Tuning an antibody against a Pseudomonas acyl carrier protein

The target, an acyl carrier protein from Pseudomonas: MNLAPNFPEDLAMQQLLQLLHEEIGLPEHKTLRLETAINLDLDCDGAEANQLMEALEQGFAVDLNDYDAYRYFQPPVFDVFLKNRAKGRGDKLPLTIGMLYLAIKAQRWDTQTLENL

The starting antibody Fv, heavy and light variable domains: VH: EVQLQESGPSLVKPSQTLSLTCSVTGDSVTSRRGSWIRKFPGNKLEYMGYISQSGDTYYHPSLKSRISITRDTSKNQYYLQLNSVTTEDTATYYCARNLGYYWGQGTSVTVSS VL: DIVLTQSPATLSVTPGDSVSLSCRASQSVYFFLHWYQQKSHESPRLLIKYAKILESGIPSRFSGSGSGTDFTLSINSVETEDFGMYFCQQVFRSPYTFGGGTKLEIK

Co-folded model of the target and the binder:
Amino acid sequence: MNLAPNFPEDLAMQQLLQLLHEEIGLPEHKTLRLETAINLDLDCDGAEANQLMEALEQGFAVDLNDYDAYRYFQPPVFDVFLKNRAKGRGDKLPLTIGMLYLAIKAQRWDTQTLENL
Amino acid sequence: EVQLQESGPSLVKPSQTLSLTCSVTGDSVTSRRGSWIRKFPGNKLEYMGYISQSGDTYYHPSLKSRISITRDTSKNQYYLQLNSVTTEDTATYYCARNLGYYWGQGTSVTVSS
Amino acid sequence: DIVLTQSPATLSVTPGDSVSLSCRASQSVYFFLHWYQQKSHESPRLLIKYAKILESGIPSRFSGSGSGTDFTLSINSVETEDFGMYFCQQVFRSPYTFGGGTKLEIK
């Protein structure tokens, strides 16, 4: 697993990377960046994301009251047609490693802050 | 939905190679990591290693010199090869999804002369 | 390697009792601890992820607590189908290790 030079080296990032590895698997031969989107670049689906965010809340004690999964993932009953141009649902926003890390550091999900990084 | 089934010999002689197959149904063998875990007599579990979605491998350091995990995507299977076995390799062998989220039925292997 | 020590080795109870099983790590694994159940002649089944998160389909009488080095699996009002082996596993640092198990048996 290769990391871009700007990755934080603290315990929170180490734990986040271990959580991502456990839940979705991290590529061994790709360089990961803070801008890497788990939903768009790492093929994390809605079910995996639900499990991941539950672990974020319970393990890292992150307040997820402002988290809206449908900004990043399709509901289970709808098809995903294309990456950013799915009919009827609009584009899905990236859910990045950097956003997850900052939510952990802040101990809360603040959608406006995280999506304007 | 996803099912894992181990197959292979139940008896292997010391110094030989143990070869096991994990057959995956209900999902692609490449969609999640494929693991091997074994349970020794006396209920000790050991995580042996995995093959990742991209085909990269991780091996327990004590086994690294004699273990190989591979796969065949056309058959939707992955494999364990353990060289130079001894009686201490007698165990029940499981394939598992990820690090242990779902387990196959297990196959008992005895290493005996 | 991170050593996980489970205690007691055997716990004998009557159905209806409430029990707690201990798992202690030789160094901190934070919340990266899973619990498994293995009944006679069955494969292990994941019960609890990340110390506290109950896996889908697992009865609510099971719960997990702890962080760092000390972890507890609790079963409120043990049922006859709960007898068997219980294992903890740390998934913080490779090699990923298991505890030696606790056998839950009928008194």
């Amino acid at each position: 697993m290769n990391l871009a030079p700007n990755f934080p080296e603290d315990l929170a990032m180490q734990q986040l990377l271990q959580l991502l590895h456990e839940e979705i698997g991290l590529p061994e031969h790709k360089t990961l960046r803070l801008e890497t989107a788990i939903n768009l670049d790492l093929d994390c689906d809605g079910a995996e994301a639900n499990q991941l965010m539950e672990a974020l809340e319970q393990g890292f004690a992150v307040d997820l009251n402002d988290y809206d999964a449908y900004r990043y993932f399709q509901p289970p009953v709808f098809d995903v047609f294309l990456k950013n141009r799915a009919k009827g649902r609009g584009d899905k926003l990236p859910l990045t490693i950097g956003m997850l890390y900052l939510a952990i550091k802040a101990q809360r999900w603040d959608t406006q802050t995280l999506e304007n990084l | 939905e996803v099912q894992l089934q181990e197959s292979g010999p139940s008896l292997v002689k010391p110094s030989q190679t143990l070869s096991l197959t994990c057959s995956v149904t209900g999902d692609s063998v490449t969609s999640r990591r494929g693991s091997w875990i074994r349970k020794f007599p006396g209920n000790k579990l050991e995580y042996m290693g995995y093959i990742s979605q991209s085909g990269d491998t991780y091996y327990h350091p004590s086994l690294k010199s004699r273990i190989s995990i591979t796969r065949d995507t056309s058959k939707n299977q992955y494999y364990l090869q353990l060289n130079s076995v001894t009686t201490e390799d007698t165990a029940t062998y499981y394939c598992a999804r990820n690090l242990g989220y779902y387990w196959g039925q297990g196959t008992s292997v005895t290493v005996s002369s | 390697d991170i050593v996980l020590t489970q205690s007691p080795a055997t716990l004998s109870v009557t159905p209806g009792d409430s029990v707690s099983l201990s798992c202690r790590a030789s160094q901190s694994v934070y919340f990266f601890l899973h619990w498994y159940q293995q009944k006679s002649h069955e494969s292990p089944r994941l019960l609890i992820k990340y110390a506290k998160i109950l896996e889908s389909g697992i009865p609510s009488r099971f719960s997990g607590s702890g962080s760092g080095t000390d972890f507890t699996l609790s079963i409120n009002s043990v049922e006859t189908e709960d007898f068997g082996m219980y294992f903890c596993q740390q998934v913080f640092r490779s090699p990923y290790t298991f505890g030696g198990g606790t056998k839950l048996e009928i008194k």

The site is mostly helical and rich in acidic residues. One stretch of the target runs from L11 through Q15, Q18, H21, E22 and E23 into a loop bearing E28 and H29. Another supplies D43 and D45 from a loop, then the helical residues E48, Q51, E54, A55, Q58, G59 and F60. All the structures and outcomes here come from computation, so treat them as plausible predictions that no experiment has checked.

Residues are numbered sequentially along each chain, not by an antibody scheme. Each mutant is built on, and compared with, the best design so far, which we call the template.

We begin with light-chain I53V/Y96W, which is predicted to impair binding severely. In the template, light-chain I53 in CDR-L2 rests against target E54, A55 and Q58, while Y96 in CDR-L3 hydrogen-bonds to target Q18. Valine shortens the first side chain, and tryptophan swaps the second one's hydroxyl-bearing ring for a bulkier one. The mutant has no reliable bound structure, and either mutation could be responsible.

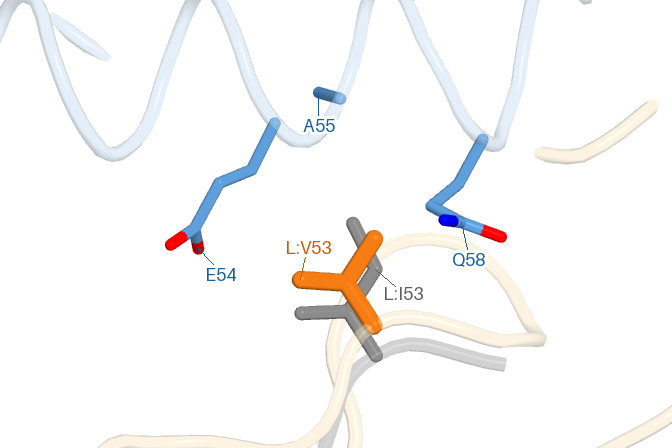
Light-chain I53V beside target E54, A55 and Q58, with the old side chain in gray, the new one in orange and the target's residues in blue. The close-ups each come from a single predicted structure, whose polar contacts are dashed; only those that persist from model to model count as bonds in the text.

Heavy-chain Y50F is predicted to be highly damaging. This CDR-H2 tyrosine hydrogen-bonds to target H21, and phenylalanine keeps the ring but lacks the hydroxyl. With only that difference, the model can no longer place the antibody with confidence, which suggests that the polar tip matters in this template.

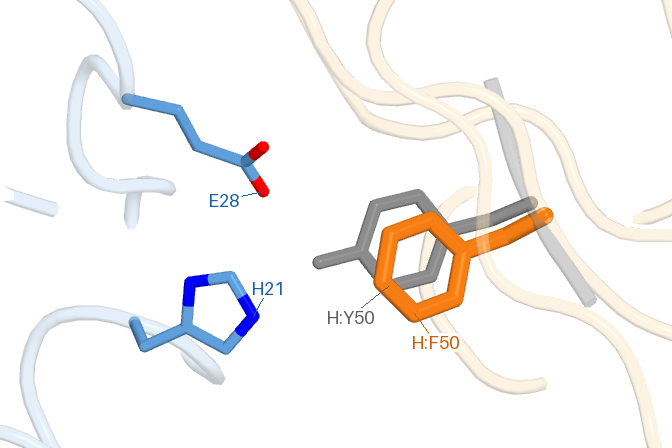
Heavy-chain Y50F with target H21 and E28.

Combining heavy-chain Y101L with light-chain F31Y brings a large predicted loss. Heavy-chain Y101 in CDR-H3 lies against target E22 and E23 and hydrogen-bonds to E23, a bond that a leucine side chain cannot make. Light-chain F31 in CDR-L1 covers target G59 and F60, a nonpolar patch where an added hydroxyl might be unwelcome. No dependable complex emerges, so we cannot tell which mutation does the harm.

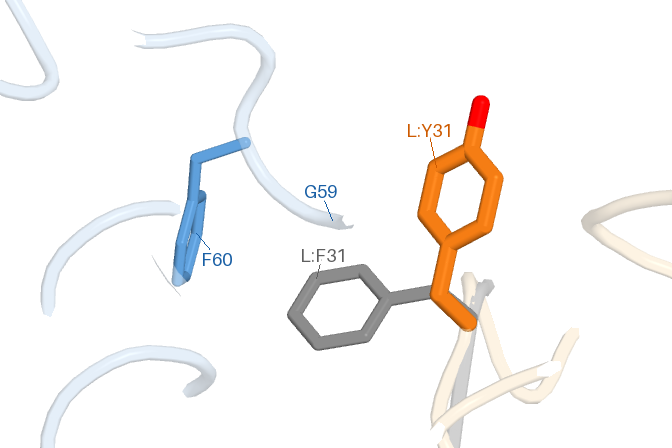
Light-chain F31Y, laid onto the earlier design's pose, with target G59 and F60.

Heavy-chain R32G is predicted to impair binding greatly. The CDR-H1 arginine forms salt bridges with target D45 and E48, whereas glycine makes no lasting contact. Light-chain Y96 picks up a hydrogen bond to target E22, but heavy-chain R33 and D56 lose theirs to target H21 and H29. A long, positive side chain reaching into this acidic cluster looks like an anchor for the heavy chain.

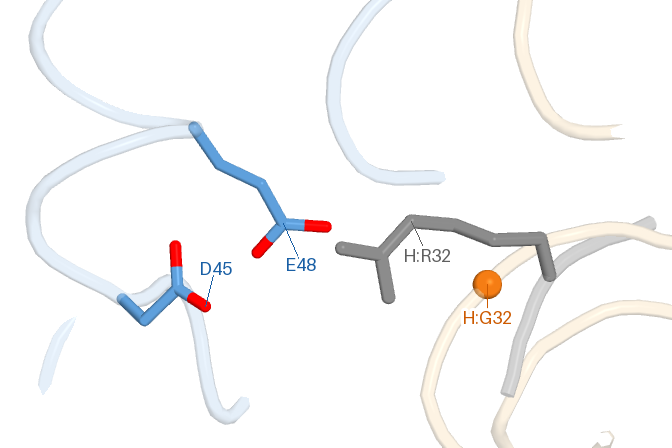
Heavy-chain R32G with target D45 and E48.

For light-chain E55Q, the prediction is improved binding. The glutamate in CDR-L2 has no stable contact with the target, and the glutamine only grazes target Q51. Heavy-chain R32 even loses its salt bridge to target D45, so the contacts do not explain the gain. A likely reason is that glutamine keeps the shape of glutamate while removing a negative charge from an antibody facing an acidic surface. This mutant becomes the template.

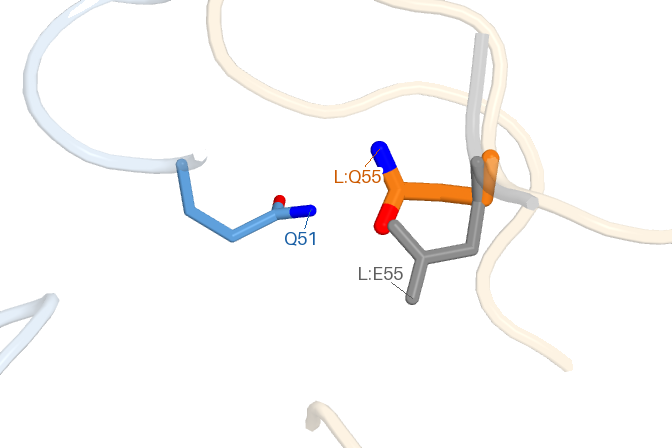
Light-chain E55Q with target Q51.

Heavy-chain Y101D is predicted to be advantageous. In the current template the tyrosine presses against target E22 and E23 and hydrogen-bonds to both, while the aspartate stays out of steady contact. Around it, the interface shifts. Heavy-chain R32 gains a contact with target I24 and a hydrogen bond to the backbone of target D43, and light-chain Q55 now hydrogen-bonds to target Q51, although heavy-chain R33 and L99 each give something up.

Charge alone would argue against adding an acid here. Perhaps the smaller residue lets the surrounding loops settle differently, but the contacts leave the cause uncertain. The mutation joins light-chain E55Q in the template.

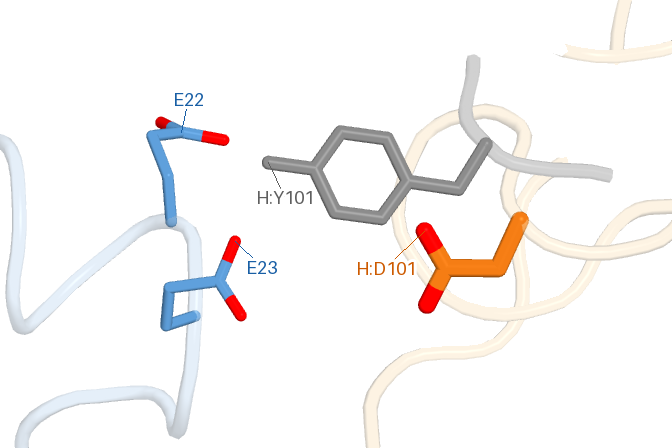
Heavy-chain Y101D with target E22 and E23.

Light-chain I53Y/V91Y is predicted to be very damaging. In the template, light-chain I53 sits on target E54 and A55, and V91 in CDR-L3 lies against target E22 while its backbone hydrogen-bonds to target Q18. The mutant puts large rings in place of both compact side chains and has no trustworthy binding mode. Crowding is a reasonable guess, though it cannot be assigned to one position.

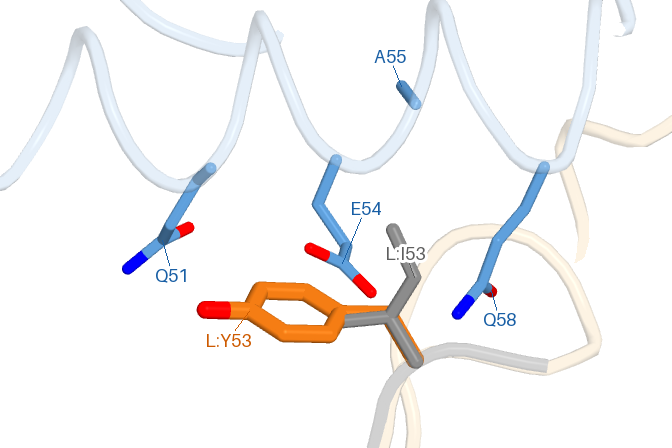
Light-chain I53Y with target Q51, E54, A55 and Q58.

A steep drop in predicted binding follows light-chain Q55H. The glutamine hydrogen-bonds to target Q51, and with histidine in its place the model finds no convincing complex. Histidine can form hydrogen bonds too, but its rigid ring may not fit where a flexible amide does. Simply avoiding a negative charge at this position appears not to be enough.

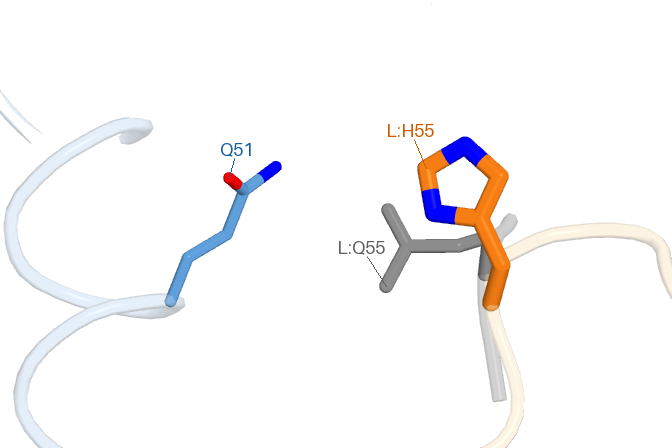
Light-chain Q55H with target Q51.

Light-chain V91L is predicted to impair binding. Leucine keeps both the backbone hydrogen bond to target Q18 and the contact with target E22, so the differences lie elsewhere. Heavy-chain R33 loses its packing and salt bridge with E22, while heavy-chain R32 leaves target I24 and gains salt bridges to target D43 and D45. The longer side chain may disturb the fit around E22, but these mixed changes give no clear explanation.

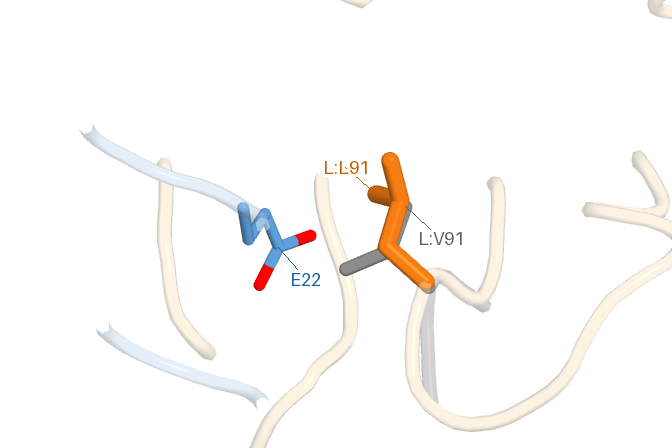
Light-chain V91L with target E22.

Heavy-chain N98R together with light-chain Y96K is predicted to improve binding. Heavy-chain N98 in CDR-H3 only brushes target E22 and E23, whereas the arginine forms salt bridges with target D45 and E48. Light-chain Y96 hydrogen-bonds to target Q18 and E22, and the lysine trades those bonds for a salt bridge with E22. Heavy-chain R33 releases E22, heavy-chain R32 gains salt bridges to target D43 and D45, and heavy-chain Y50 settles against target H21.

Both new side chains bring positive charge to carboxylates, which probably accounts for the gain, though we cannot divide the credit between them. Both are carried into the template.

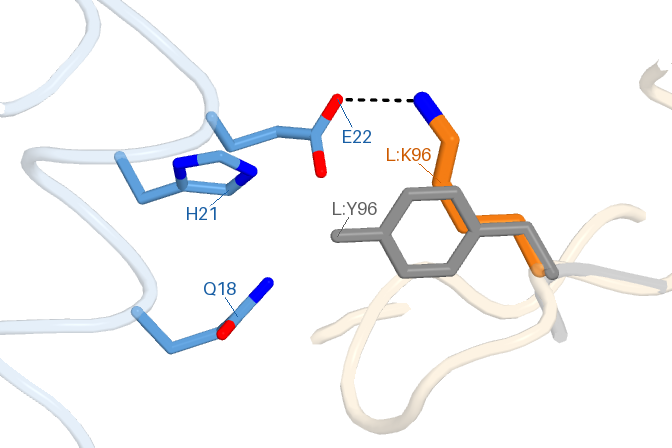
Light-chain Y96K with target Q18, H21 and E22.

Light-chain Y30E is predicted to be damaging. The CDR-L1 tyrosine lies across target L11 and Q15. Glutamate still touches Q15 and adds a hydrogen bond to it, but no longer reaches L11. Elsewhere, light-chain H34 gains a hydrogen bond to target E22 and heavy-chain Y50 slips off target H21. The new polar contacts seem a poor exchange for an aromatic ring covering a leucine.

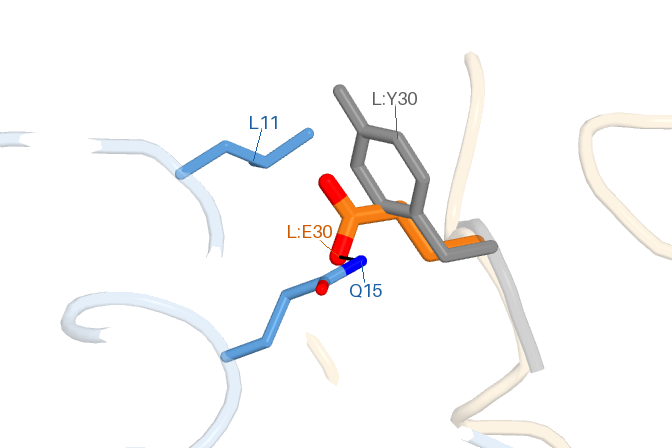
Light-chain Y30E with target L11 and Q15.

With light-chain Y50N, predicted binding is impaired. This CDR-L2 tyrosine spans target L19, E22, E23 and A55 and hydrogen-bonds to E23, while asparagine makes only glancing contact with L19 and A55. Heavy-chain R33 regains its salt bridge with target E22, but heavy-chain R32 loses those with target D43 and D45. The small amide probably cannot fill the space between the two target helices as the ring does.

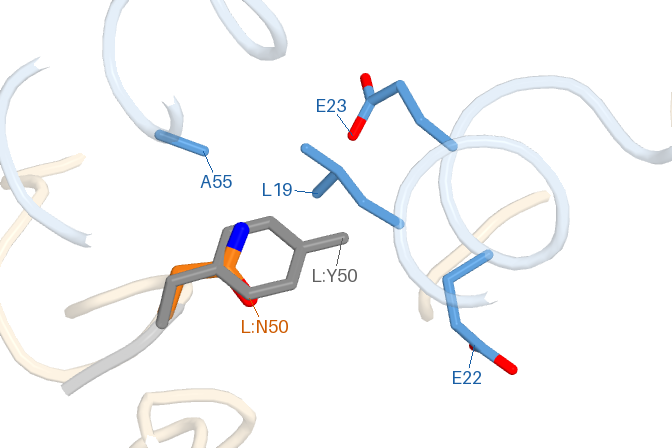
Light-chain Y50N with target L19, E22, E23 and A55.

The model predicts that light-chain Y30Q impairs binding. Like glutamate at this position, glutamine touches and hydrogen-bonds to target Q15 but gives up target L11. Since the neutral and the acidic replacement both fall short, the missing ring and its hydrophobic contact are a likelier cause than charge.

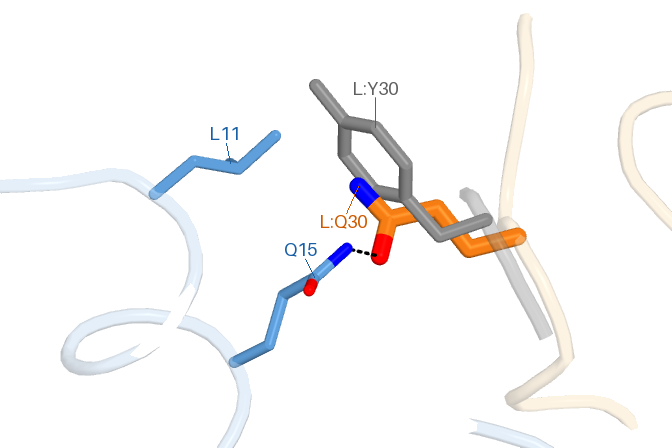
Light-chain Y30Q with target L11 and Q15.

Light-chain R93N is predicted to be tolerated, with essentially no change in binding. The CDR-L3 arginine just skims target Q14. Asparagine has no persistent contact, and the neighboring light-chain F92 comes to rest on Q14. This arginine has no salt bridge with the target to lose, which may be why its charge is dispensable. The template stays as it is.

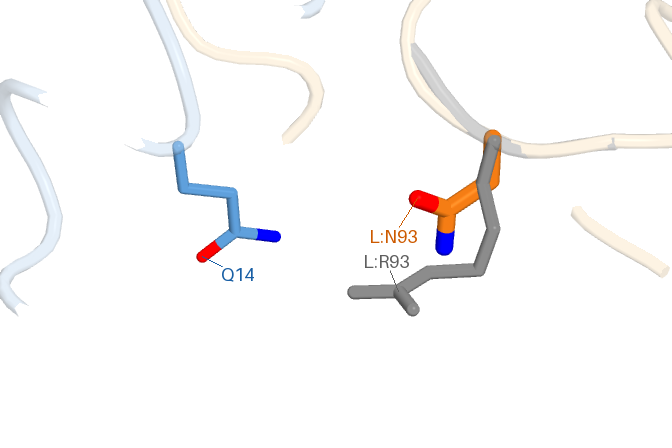
Light-chain R93N with target Q14.

Heavy-chain R98N with light-chain Q55E, which restores the starting residue at both positions, is predicted to be damaging. The salt bridges from heavy-chain R98 to target D45 and E48 give way to faint contact with target E22 and E23, and the hydrogen bond from light-chain Q55 to target Q51 disappears. Heavy-chain R32 also loses target D43, though heavy-chain R33 recovers target E22. The result fits a preference for less negative charge on the antibody, but it does not isolate the contribution of R98.

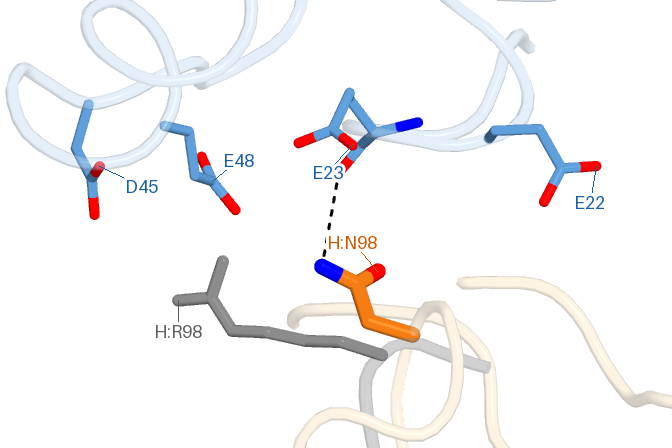
Heavy-chain R98N with target E22, E23, D45 and E48.

The best design overall carries heavy-chain N98R/Y101D and light-chain E55Q/Y96K. It is predicted to bind far better than the starting antibody, and its interface is modelled with confidence.

Its sequence is: VH: EVQLQESGPSLVKPSQTLSLTCSVTGDSVTSRRGSWIRKFPGNKLEYMGYISQSGDTYYHPSLKSRISITRDTSKNQYYLQLNSVTTEDTATYYCARRLGDYWGQGTSVTVSS VL: DIVLTQSPATLSVTPGDSVSLSCRASQSVYFFLHWYQQKSHESPRLLIKYAKILQSGIPSRFSGSGSGTDFTLSINSVETEDFGMYFCQQVFRSPKTFGGGTKLEIK

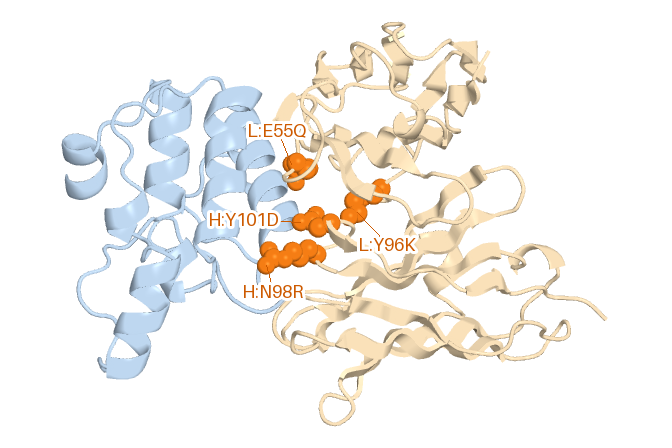
The whole final complex, with the target in pale blue, the antibody in pale orange and the side chains that differ from the start as orange spheres.

For this target, the predictions favor positive charge placed where it can reach a carboxylate. Heavy-chain R32 and R98 engage the target's D43, D45 and E48 cluster, while light-chain K96 pairs with target E22 and light-chain K49 with target E23. At the edge of the site, light-chain position 93 does as well without a charge.

They also favor aromatic cover on the helices, with light-chain Y30 over target L11 and Q15 and light-chain Y50 over target L19, E22, E23 and A55. Light-chain F31 and F32 add further packing, and heavy-chain position 50 is best left as tyrosine beside target H21. Light-chain position 55 prefers glutamine facing target Q51, light-chain position 91 prefers valine to leucine, and heavy-chain position 101 does better with an aspartate that stays clear of the target than with the original tyrosine.

The changes to avoid, on these predictions, are removing the heavy-chain R32 side chain, dropping the hydroxyl of heavy-chain Y50, trading light-chain Y30 or Y50 for smaller polar residues, and putting glutamate or histidine at light-chain position 55. Light-chain I53 is safest left alone, though its replacements were tested only in pairs with other mutations.